# Reading a nanobody interface on a DUF4440 domain, one replacement at a time

The target is a DUF4440 domain-containing protein from Actinomycetes, and the binder is a nanobody of 121 residues. Numbering is sequential along each chain as shown.

Target sequence: MSDPADIEQLNTLNTAFIEACRLGSWPGLRKLLSDWFRYVDGTTGQMWDMAEYIADLEAHPDPTLRIDQVIIHMAGDTAGVTARTSNRSGTHNRYLDVYAREPSGWRCVQACVWPTQA

Starting binder sequence: QVQLQESGGGLEQPGGSLRLSCATSGVDISTNAVGWYRQAPGKQRELVATFRSGGTIKYADFVEGRFTISRDNAKNTVYLQMNGLRPEDTAVYYCHAAEGGSGHLVRPTYWGQGTQVTVSS

The two are predicted to dock like this:
Amino acid sequence: MSDPADIEQLNTLNTAFIEACRLGSWPGLRKLLSDWFRYVDGTTGQMWDMAEYIADLEAHPDPTLRIDQVIIHMAGDTAGVTARTSNRSGTHNRYLDVYAREPSGWRCVQACVWPTQA
Amino acid sequence: QVQLQESGGGLEQPGGSLRLSCATSGVDISTNAVGWYRQAPGKQRELVATFRSGGTIKYADFVEGRFTISRDNAKNTVYLQMNGLRPEDTAVYYCHAAEGGSGHLVRPTYWGQGTQVTVSS
């Protein structure tokens, strides 16, 4: 059984991550990403480094972004957090964020986002 | 509605040069990702060069400094200057635009019709 404290922390991190996407604001959230963080754009297959990801995030706030179907699966010191995303424009995606337990706490090491149908 | 129209393709000799243009409408190329992909027969479409929505430029490793992406925001046009052409650069080159992303939301993307680049062997 997954540690309830870890599940609660991962839920908190996921919520903070999504709020950063809504605001296009990264300063506080930077400590939640691993130094090894990479992003996969599921529409093009491109892998982005952290600087590229942050620049895109900051350029495109979406305050109408919402999530549902949040699922957290833990395996030891690794966790996957997935959810559906949608917005007022009718865009629909699913993401999978991989977290690893680092000495400084849980950190997101990889995010992958791909389009879905509603 | 986003419209992307490529031009400037053609037949060239190895070592030669071509300049591709992508005329855009319905997208703000100064703030959104706009760039170039290519597809050779039987292969998947692959990135060549793009402006990312934050203004940074990304080149594929195979470009090796031979191609330069640029844009003229007043003309809503994105360019790809291709120098040192090789036979393996033969492909259909597509202009690609995205409305940007929210980090966990990949917005719809758009493709042009493509322009053929052929480099003789």

All structures and outcomes here are computed: presumably fair guesses from a prediction model, not measurements.

The target's site mixes greasy surface with acidic residues. In the starting model, the binder's His104 lies among the target's Phe17, Ile18, Cys21, Tyr95 and Asp97. Its neighbor Leu105 covers Leu65 and the strand residues around Asn87, while Val106 rests against Thr43 and Val113. Two binder arginines find acids: Arg52 pairs with the target's Glu52, and Arg107 with Asp62. Ser53 hydrogen-bonds to Asp56.

Each candidate below is compared with the template, meaning the best design so far. The starting binder is the first template.

## R52A/S102A/G103W

This candidate carries three replacements. In the template, Arg52 (CDR2) lies against the target's Trp48 and forms a salt bridge with Glu52. In CDR3, Ser102 only grazes the target around Leu57 and His60, and Gly103 makes a backbone hydrogen bond to Tyr53.

The candidate underperforms in silico, and the template stays. The model finds no reliable placement for the new residues, so there are no new contacts to read. Alanine cannot replace arginine's charge pairing, which may contribute, but the three changes are not separated.

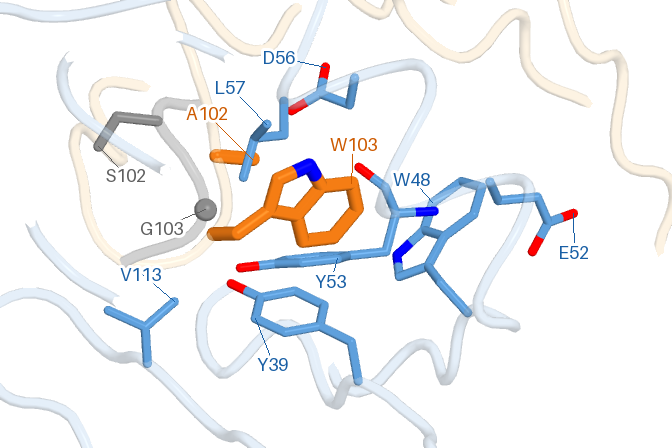
Close-up of S102A and G103W, with old side chains gray, new ones orange and target residues blue, including Trp48, Glu52, Tyr53 and Leu57. Only one of the repeated predictions is pictured each time, with dashes for its possible hydrogen bonds; the description keeps to bonds found in a majority of the models.

## G54R/H104R

Gly54 (CDR2) makes only slight contact with the target's Ala55. His104 (CDR3) sits among Phe17, Ile18, Cys21 and Tyr95, with a side-chain hydrogen bond to Asp97 and a backbone one to Thr85.

Predicted binding is essentially unchanged, so the template stays. Arg54 now lies against Ala55 and forms a salt bridge with Glu58. Arg104 keeps most of histidine's contacts and pairs with Asp97 by charge. These gains may be offset by contacts lost elsewhere, including those of the binder's Tyr37 and Leu47 with Thr44 and Gln46.

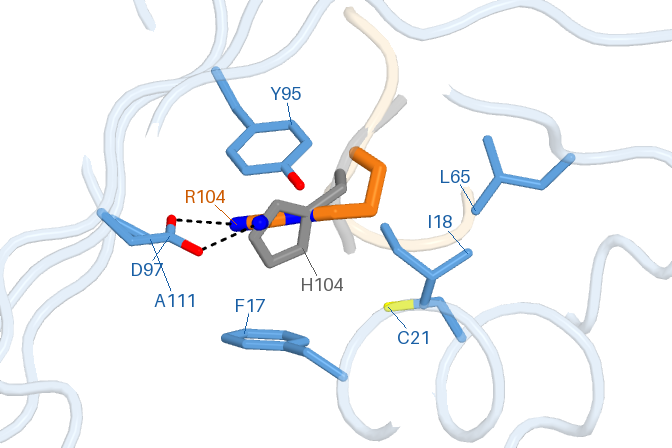
Close-up of H104R, with the target's Phe17, Ile18, Tyr95 and Asp97 among the residues drawn.

## G100H/G101Y/H104L

Two CDR3 glycines that skim the target's Asp56 and His60 gain large side chains, and His104, with its hydrogen bond to Asp97, becomes leucine.

The combination is disfavored by the calculation, and the template is kept. Again the model gives no dependable position for the new residues. Leucine cannot hydrogen-bond to Asp97 through its side chain, a plausible cost, though the two added rings could matter as much.

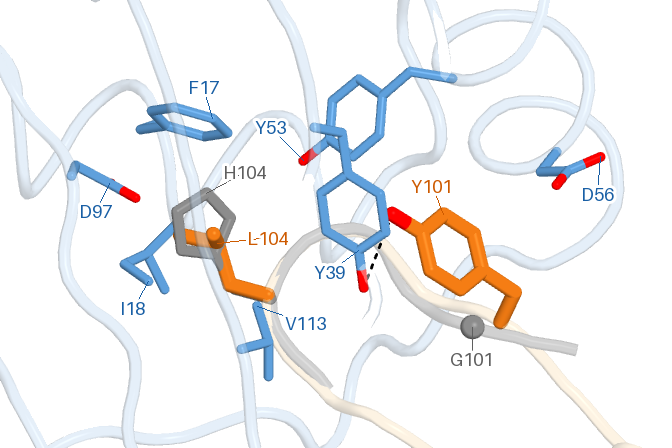
Close-up of G101Y and H104L, with the target's Phe17, Tyr39, Asp56 and Asp97 among the residues drawn.

## S53T/L105I

Ser53 (CDR2) hydrogen-bonds to the target's Asp56. Leu105 (CDR3) covers Leu65, Thr85, Ser86, Asn87, Thr91 and Asn93.

This pair comes out ahead in the prediction and becomes the new template. Thr53 keeps the hydrogen bond and also rests against Ala55 and Asp56, as its extra methyl group might allow. Ile105 touches fewer residues than leucine did: Leu65, Ser86 and Asn87. Elsewhere, Arg52 gains hydrogen bonds to Gln46 and the backbone of Met47. Which replacement matters more is not resolved.

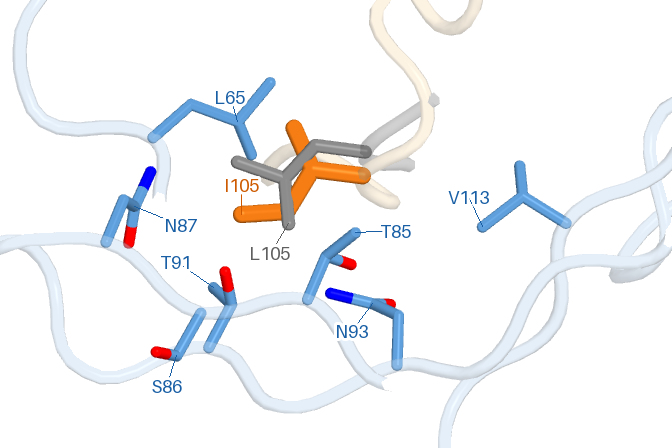
Close-up of L105I, with the target's Leu65, Ser86, Asn87 and Thr91 among the residues drawn.

## R52I/H104Y/R107K

In the current template, Arg52 holds a salt bridge with the target's Glu52 and hydrogen bonds at Gln46 and Met47. His104 keeps its place beside Asp97, and Arg107 now hydrogen-bonds to the backbone of His60.

Set against the template, this candidate is inferior by the score and is not carried forward. No trustworthy placement emerges for any of the three. Isoleucine cannot form arginine's salt bridge, which may hurt, but the blame cannot be divided.

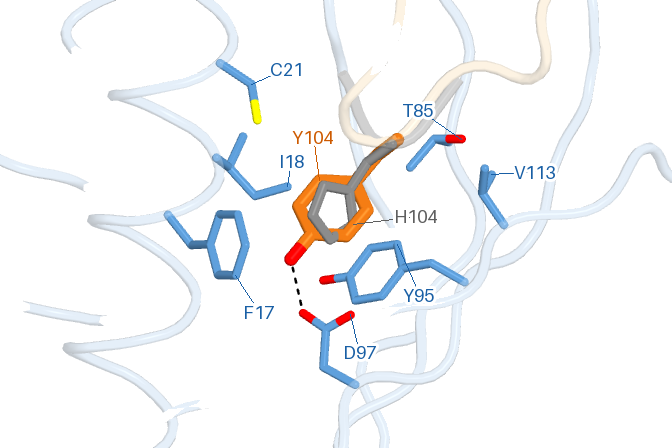
Close-up of H104Y, with the target's Phe17, Ile18, Tyr95 and Asp97 among the residues drawn.

## G101A/S102R/I105L

Gly101 makes backbone hydrogen bonds to the target's Tyr39 and Asp56. Ser102 now sits against Tyr53, Asp56 and Leu57, with several hydrogen bonds there. Ile105 covers Leu65, Ser86 and Asn87.

The calculation sees no real difference, and the template stands. Ala101 keeps only the bond to Asp56. Arg102 gives up most of serine's contacts but gains a salt bridge with Asp41, and Leu105 adds Thr85. A new charge pair may roughly pay for the lost hydrogen bonds.

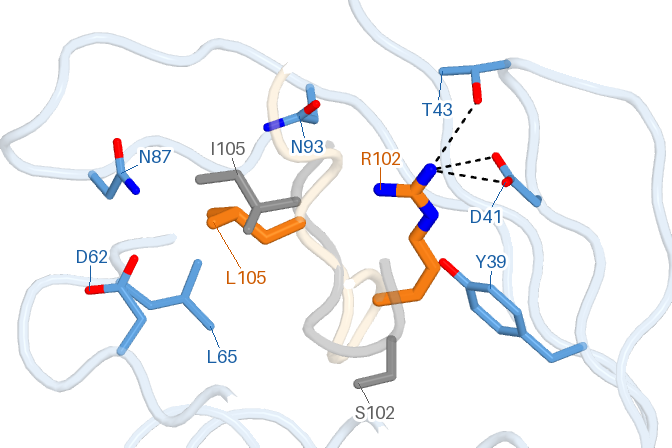
Close-up of S102R and I105L, with the target's Tyr39, Asp41, Leu65 and Asn87 among the residues drawn.

## H104R/I105L/V106F

Here three neighboring CDR3 residues change. His104 and Ile105 have the contacts already described. Val106 lies against the target's Thr43, Asn93, Val113 and Trp114, with a backbone hydrogen bond to Asn93.

Predicted binding is reduced, so the template is unchanged. Arg104 forms its salt bridge with Asp97, and Leu105 reaches slightly more surface. Phe106 keeps the backbone bond but touches only Thr43 and Pro115. The larger ring may fit this spot less well than valine, though the trio does not prove it.

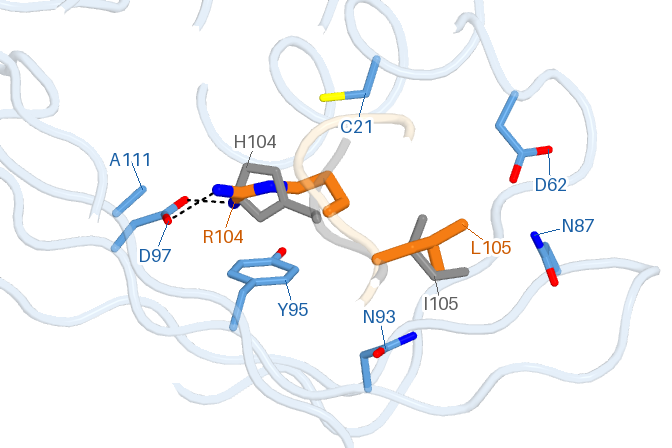
Close-up of H104R and I105L, with the target's Cys21, Asn87, Tyr95 and Asp97 among the residues drawn.

## R107P

A single replacement removes Arg107, whose side chain hydrogen-bonds to the backbone of the target's His60.

The candidate ranks level with the template in silico, and the template remains. Pro107 has no lasting contact with the target, but Thr31 (CDR1) regains a backbone hydrogen bond to His60. That compensation may be why the loss costs so little.

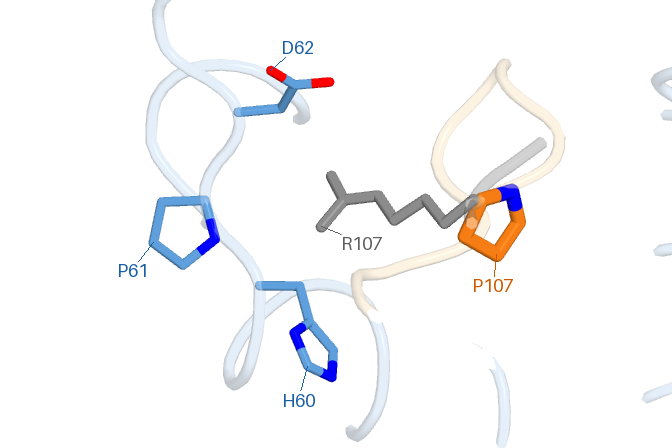
Close-up of R107P beside the target's His60, Pro61 and Asp62.

## G54R/G101P/T109S

Gly54 again has only a light touch on the target's Ala55. Gly101 makes backbone hydrogen bonds to Tyr39 and Asp56, and Thr109, late in CDR3, has no lasting contact.

This candidate outperforms the template in silico and replaces it. Arg54 forms a salt bridge with Glu58. Pro101 loses the backbone bonds but rests against Tyr39, Trp48 and Asp56, while Ser109 comes only marginally near Thr43. Added charge pairing and greasy contact may both help, but the three replacements share the credit.

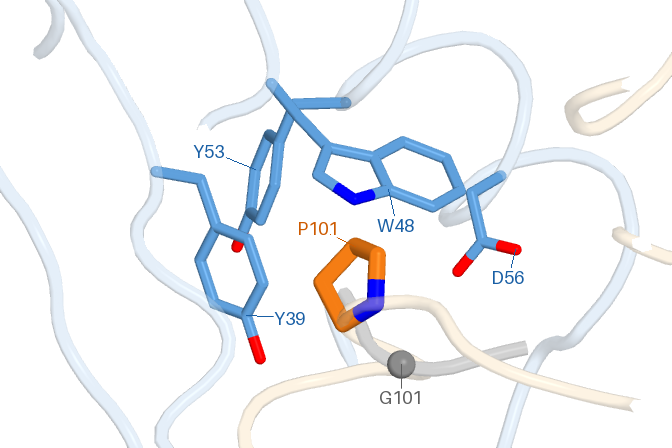
Close-up of G101P, with the target's Tyr39, Trp48, Tyr53 and Asp56.

## R107K

Arg107 now lies against the target's His60 and hydrogen-bonds to it. Lysine keeps the positive charge on a different side chain.

Predicted binding is unchanged within the resolution of the comparison, and the template stays. Lys107 has only marginal contact with His60. As with proline here, losing arginine's contact costs little, which suggests that this position contributes modestly.

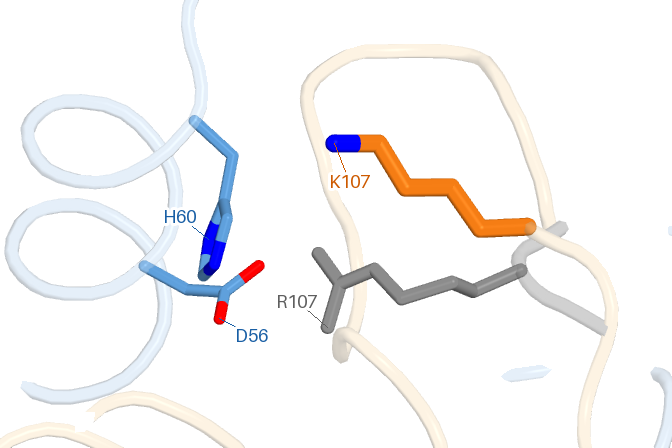
Close-up of R107K beside the target's Asp56 and His60.

## I105S

Ile105 covers the target's Leu65, Ser86, Asn87 and Asn93. Serine is smaller and polar.

The two designs come out about even in the prediction, so the template is retained. Ser105 leaves that patch and instead hydrogen-bonds to Asp62. The new polar contact may make up for the lost greasy one.

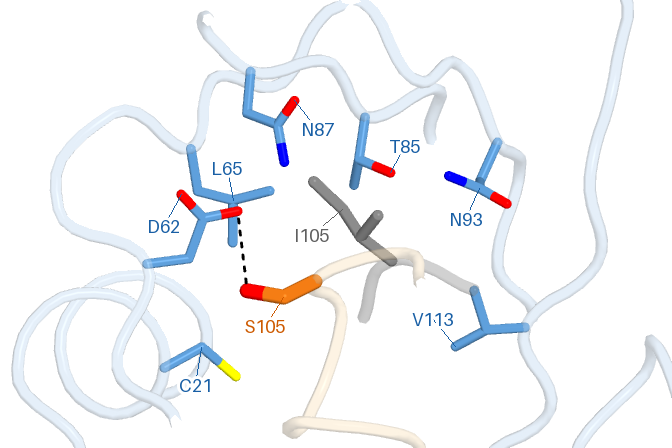
Close-up of I105S, with the target's Asp62, Leu65, Thr85 and Asn87 among the residues drawn.

## I105K

The same isoleucine now gives way to lysine, which is long and positively charged.

This replacement is disfavored by the calculation, and the template holds. Lys105 also leaves Leu65 and its neighbors for Asp62, but the model shows contact without a salt bridge. A charge with no clear partner may be a poor trade for isoleucine's contacts.

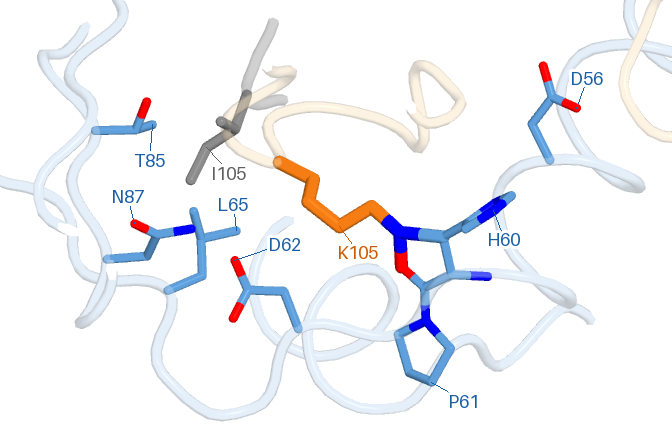
Close-up of I105K, with the target's His60, Asp62, Leu65 and Asn87 among the residues drawn.

## T53K/G100K

Thr53 rests against the target's Ala55 and Asp56 and hydrogen-bonds to the latter. Gly100 makes slight contact with Asp56. Both become lysine.

The candidate falls far behind the template in the prediction and is dropped. Each lysine does find an acid: Lys53 pairs with Asp41, and Lys100 with Asp56. However, the whole binder shifts on the target, and contacts from Asn32, Tyr37 and Leu47 disappear. The new charge pairs apparently do not repay that disruption.

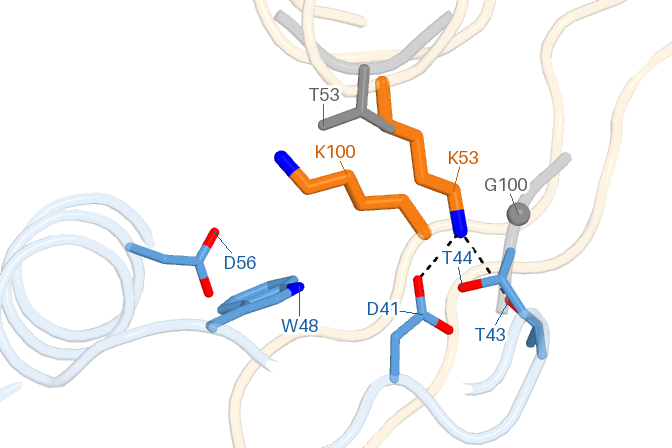
Close-up of T53K and G100K, the old binder laid onto the new pose, with the target's Asp41, Trp48 and Asp56 among the residues drawn.

## P101I

Pro101 lies against the target's Tyr39, Trp48 and Asp56, with no hydrogen bond there.

This single replacement is strongly favored by the calculation and gives a new template. Ile101 keeps those contacts, adds Asp41, and makes backbone hydrogen bonds to Tyr39 and Asp56, as glycine once did. Isoleucine may do well because it joins a greasy side chain to a backbone freer than proline's to hydrogen-bond.

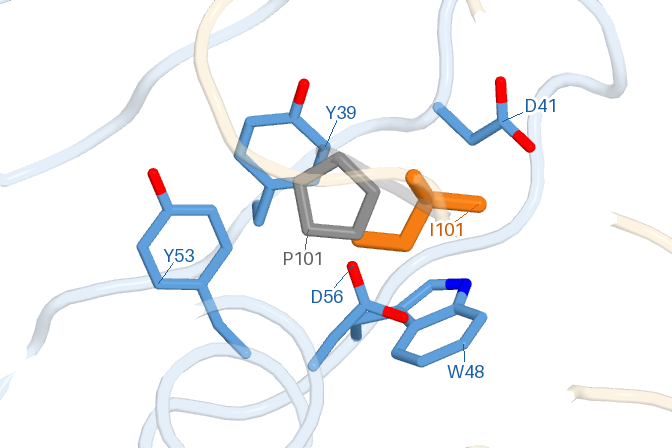
Close-up of P101I, with the target's Tyr39, Asp41, Trp48 and Asp56 among the residues drawn.

## V106F

Val106 touches the target's Thr43, Asn93, Val113, Trp114 and Pro115, and its backbone hydrogen-bonds to Asn93. Phenylalanine is tested here alone.

It is far inferior by the score, and the template stays. Phe106 keeps the backbone bond but touches only Thr43 and Pro115. The ring is probably too bulky to sit where valine does without other adjustments.

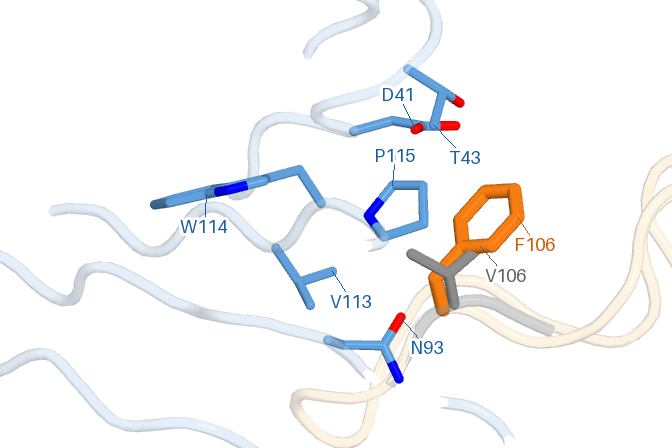
Close-up of V106F, with the target's Thr43, Asn93, Val113 and Trp114 among the residues drawn.

## I105Y/R107S

Ile105 covers the target's Leu65, Ser86 and Asn87, and Arg107 hydrogen-bonds to the backbone of His60.

Predicted binding drops sharply, and the template is kept. Yet Tyr105 gains contacts, including hydrogen bonds to Asn87, Ser89 and Thr91, while Ser107 has no lasting contact. Ile101 and Val106 lose some of theirs. The bulky tyrosine may disturb its neighbors, but the contacts do not fully explain so large a drop.

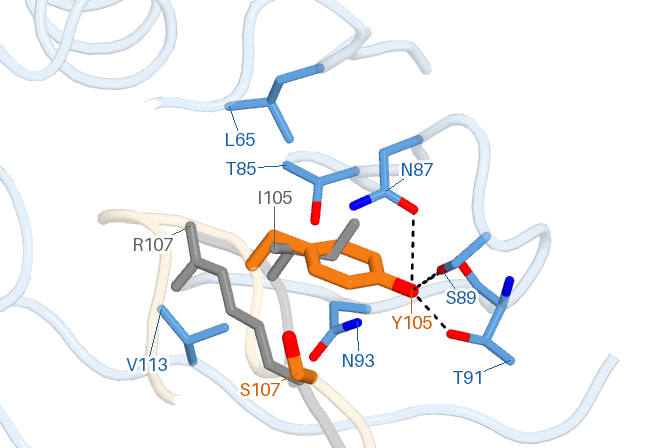
Close-up of I105Y and R107S, with the target's Leu65, Asn87, Ser89 and Thr91 among the residues drawn.

## G103A/H104R/V106F

Gly103 has only light contact with the target, around Tyr53 and Leu57. His104 hydrogen-bonds to Asp97, and Val106 has the contacts listed above.

The candidate matches the template in the prediction, so nothing is carried forward. Arg104 forms a salt bridge with Asp97, and Phe106 now reaches Val113 and Trp114 as well as Thr43 and Pro115. Phenylalanine seems tolerable in this company, perhaps because the neighboring changes help to accommodate its size.

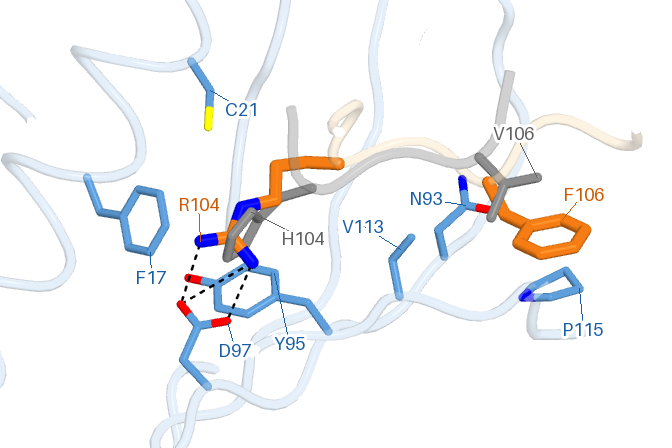
Close-up of H104R and V106F, with the target's Phe17, Tyr95, Asp97 and Val113 among the residues drawn.

## T53Y/T56R/H104V

Thr53 hydrogen-bonds to the target's Asp56, Thr56 lightly touches Glu52, and His104 sits beside Phe17, Ile18, Tyr95 and Asp97.

The trio comes out far behind in the prediction, and the template survives. Tyr53 keeps the bond to Asp56, and Arg56 forms salt bridges with Asp49 and Glu52. Val104, however, loses both Phe17 and Asp97. Valine's side chain cannot hydrogen-bond, so the loss at Asp97 may weigh heavily, though it is not isolated.

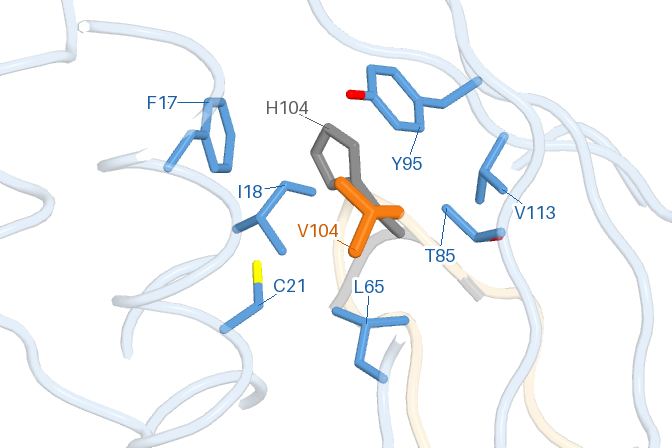
Close-up of H104V, with the target's Phe17, Ile18, Leu65 and Tyr95 among the residues drawn.

## The final template

The overall best is the template established by P101I. Relative to the starting binder it carries S53T, G54R, G101I, L105I and T109S, and its predicted binding is far better.

Final binder sequence: QVQLQESGGGLEQPGGSLRLSCATSGVDISTNAVGWYRQAPGKQRELVATFRTRGTIKYADFVEGRFTISRDNAKNTVYLQMNGLRPEDTAVYYCHAAEGISGHIVRPSYWGQGTQVTVSS

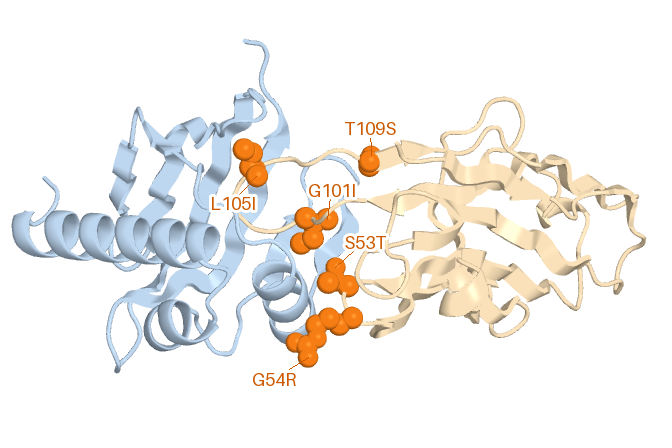
The whole final complex, target pale blue and binder pale orange, with the side chains that differ from the start as orange spheres.

## What this target wants from a binder

The predictions favor a CDR3 that is greasy in the right places. The clearest lesson is at position 101, where isoleucine, against the target's Tyr39, Trp48 and Asp56, is far ahead of proline in a direct comparison. Position 106 favors compact valine against Val113, Trp114 and Pro115. Phenylalanine alone is strongly disfavored, though one set of accompanying changes makes it tolerable.

Position 104 appears to need a side chain that can engage Asp97 while resting against Phe17, Ile18 and Tyr95. Histidine does this, and arginine can in some combinations. Leucine, tyrosine and valine appear only in losing combinations, so their individual costs are unknown.

At position 105, a modest aliphatic residue suits the surface around Leu65 and Asn87. Serine is tolerated, lysine is disfavored, and tyrosine fares badly alongside R107S. Position 107 is forgiving: proline and lysine alone change little.

In CDR2, the predictions are consistent with keeping Arg52 for the target's Glu52, since both candidates that lose it fall behind, always with other changes. Threonine at 53 suits Asp56, and arginine at 54 offers a partner for Glu58; both arrive in favorable combinations, so their separate worth is unproven.

What to avoid is adding bulk or charge simply because a contact looks available. The paired lysines at 53 and 100 find acids, and tyrosine at 105 gains hydrogen bonds, yet those candidates fall far behind. The predictions favor new contacts that leave the rest of the interface in place.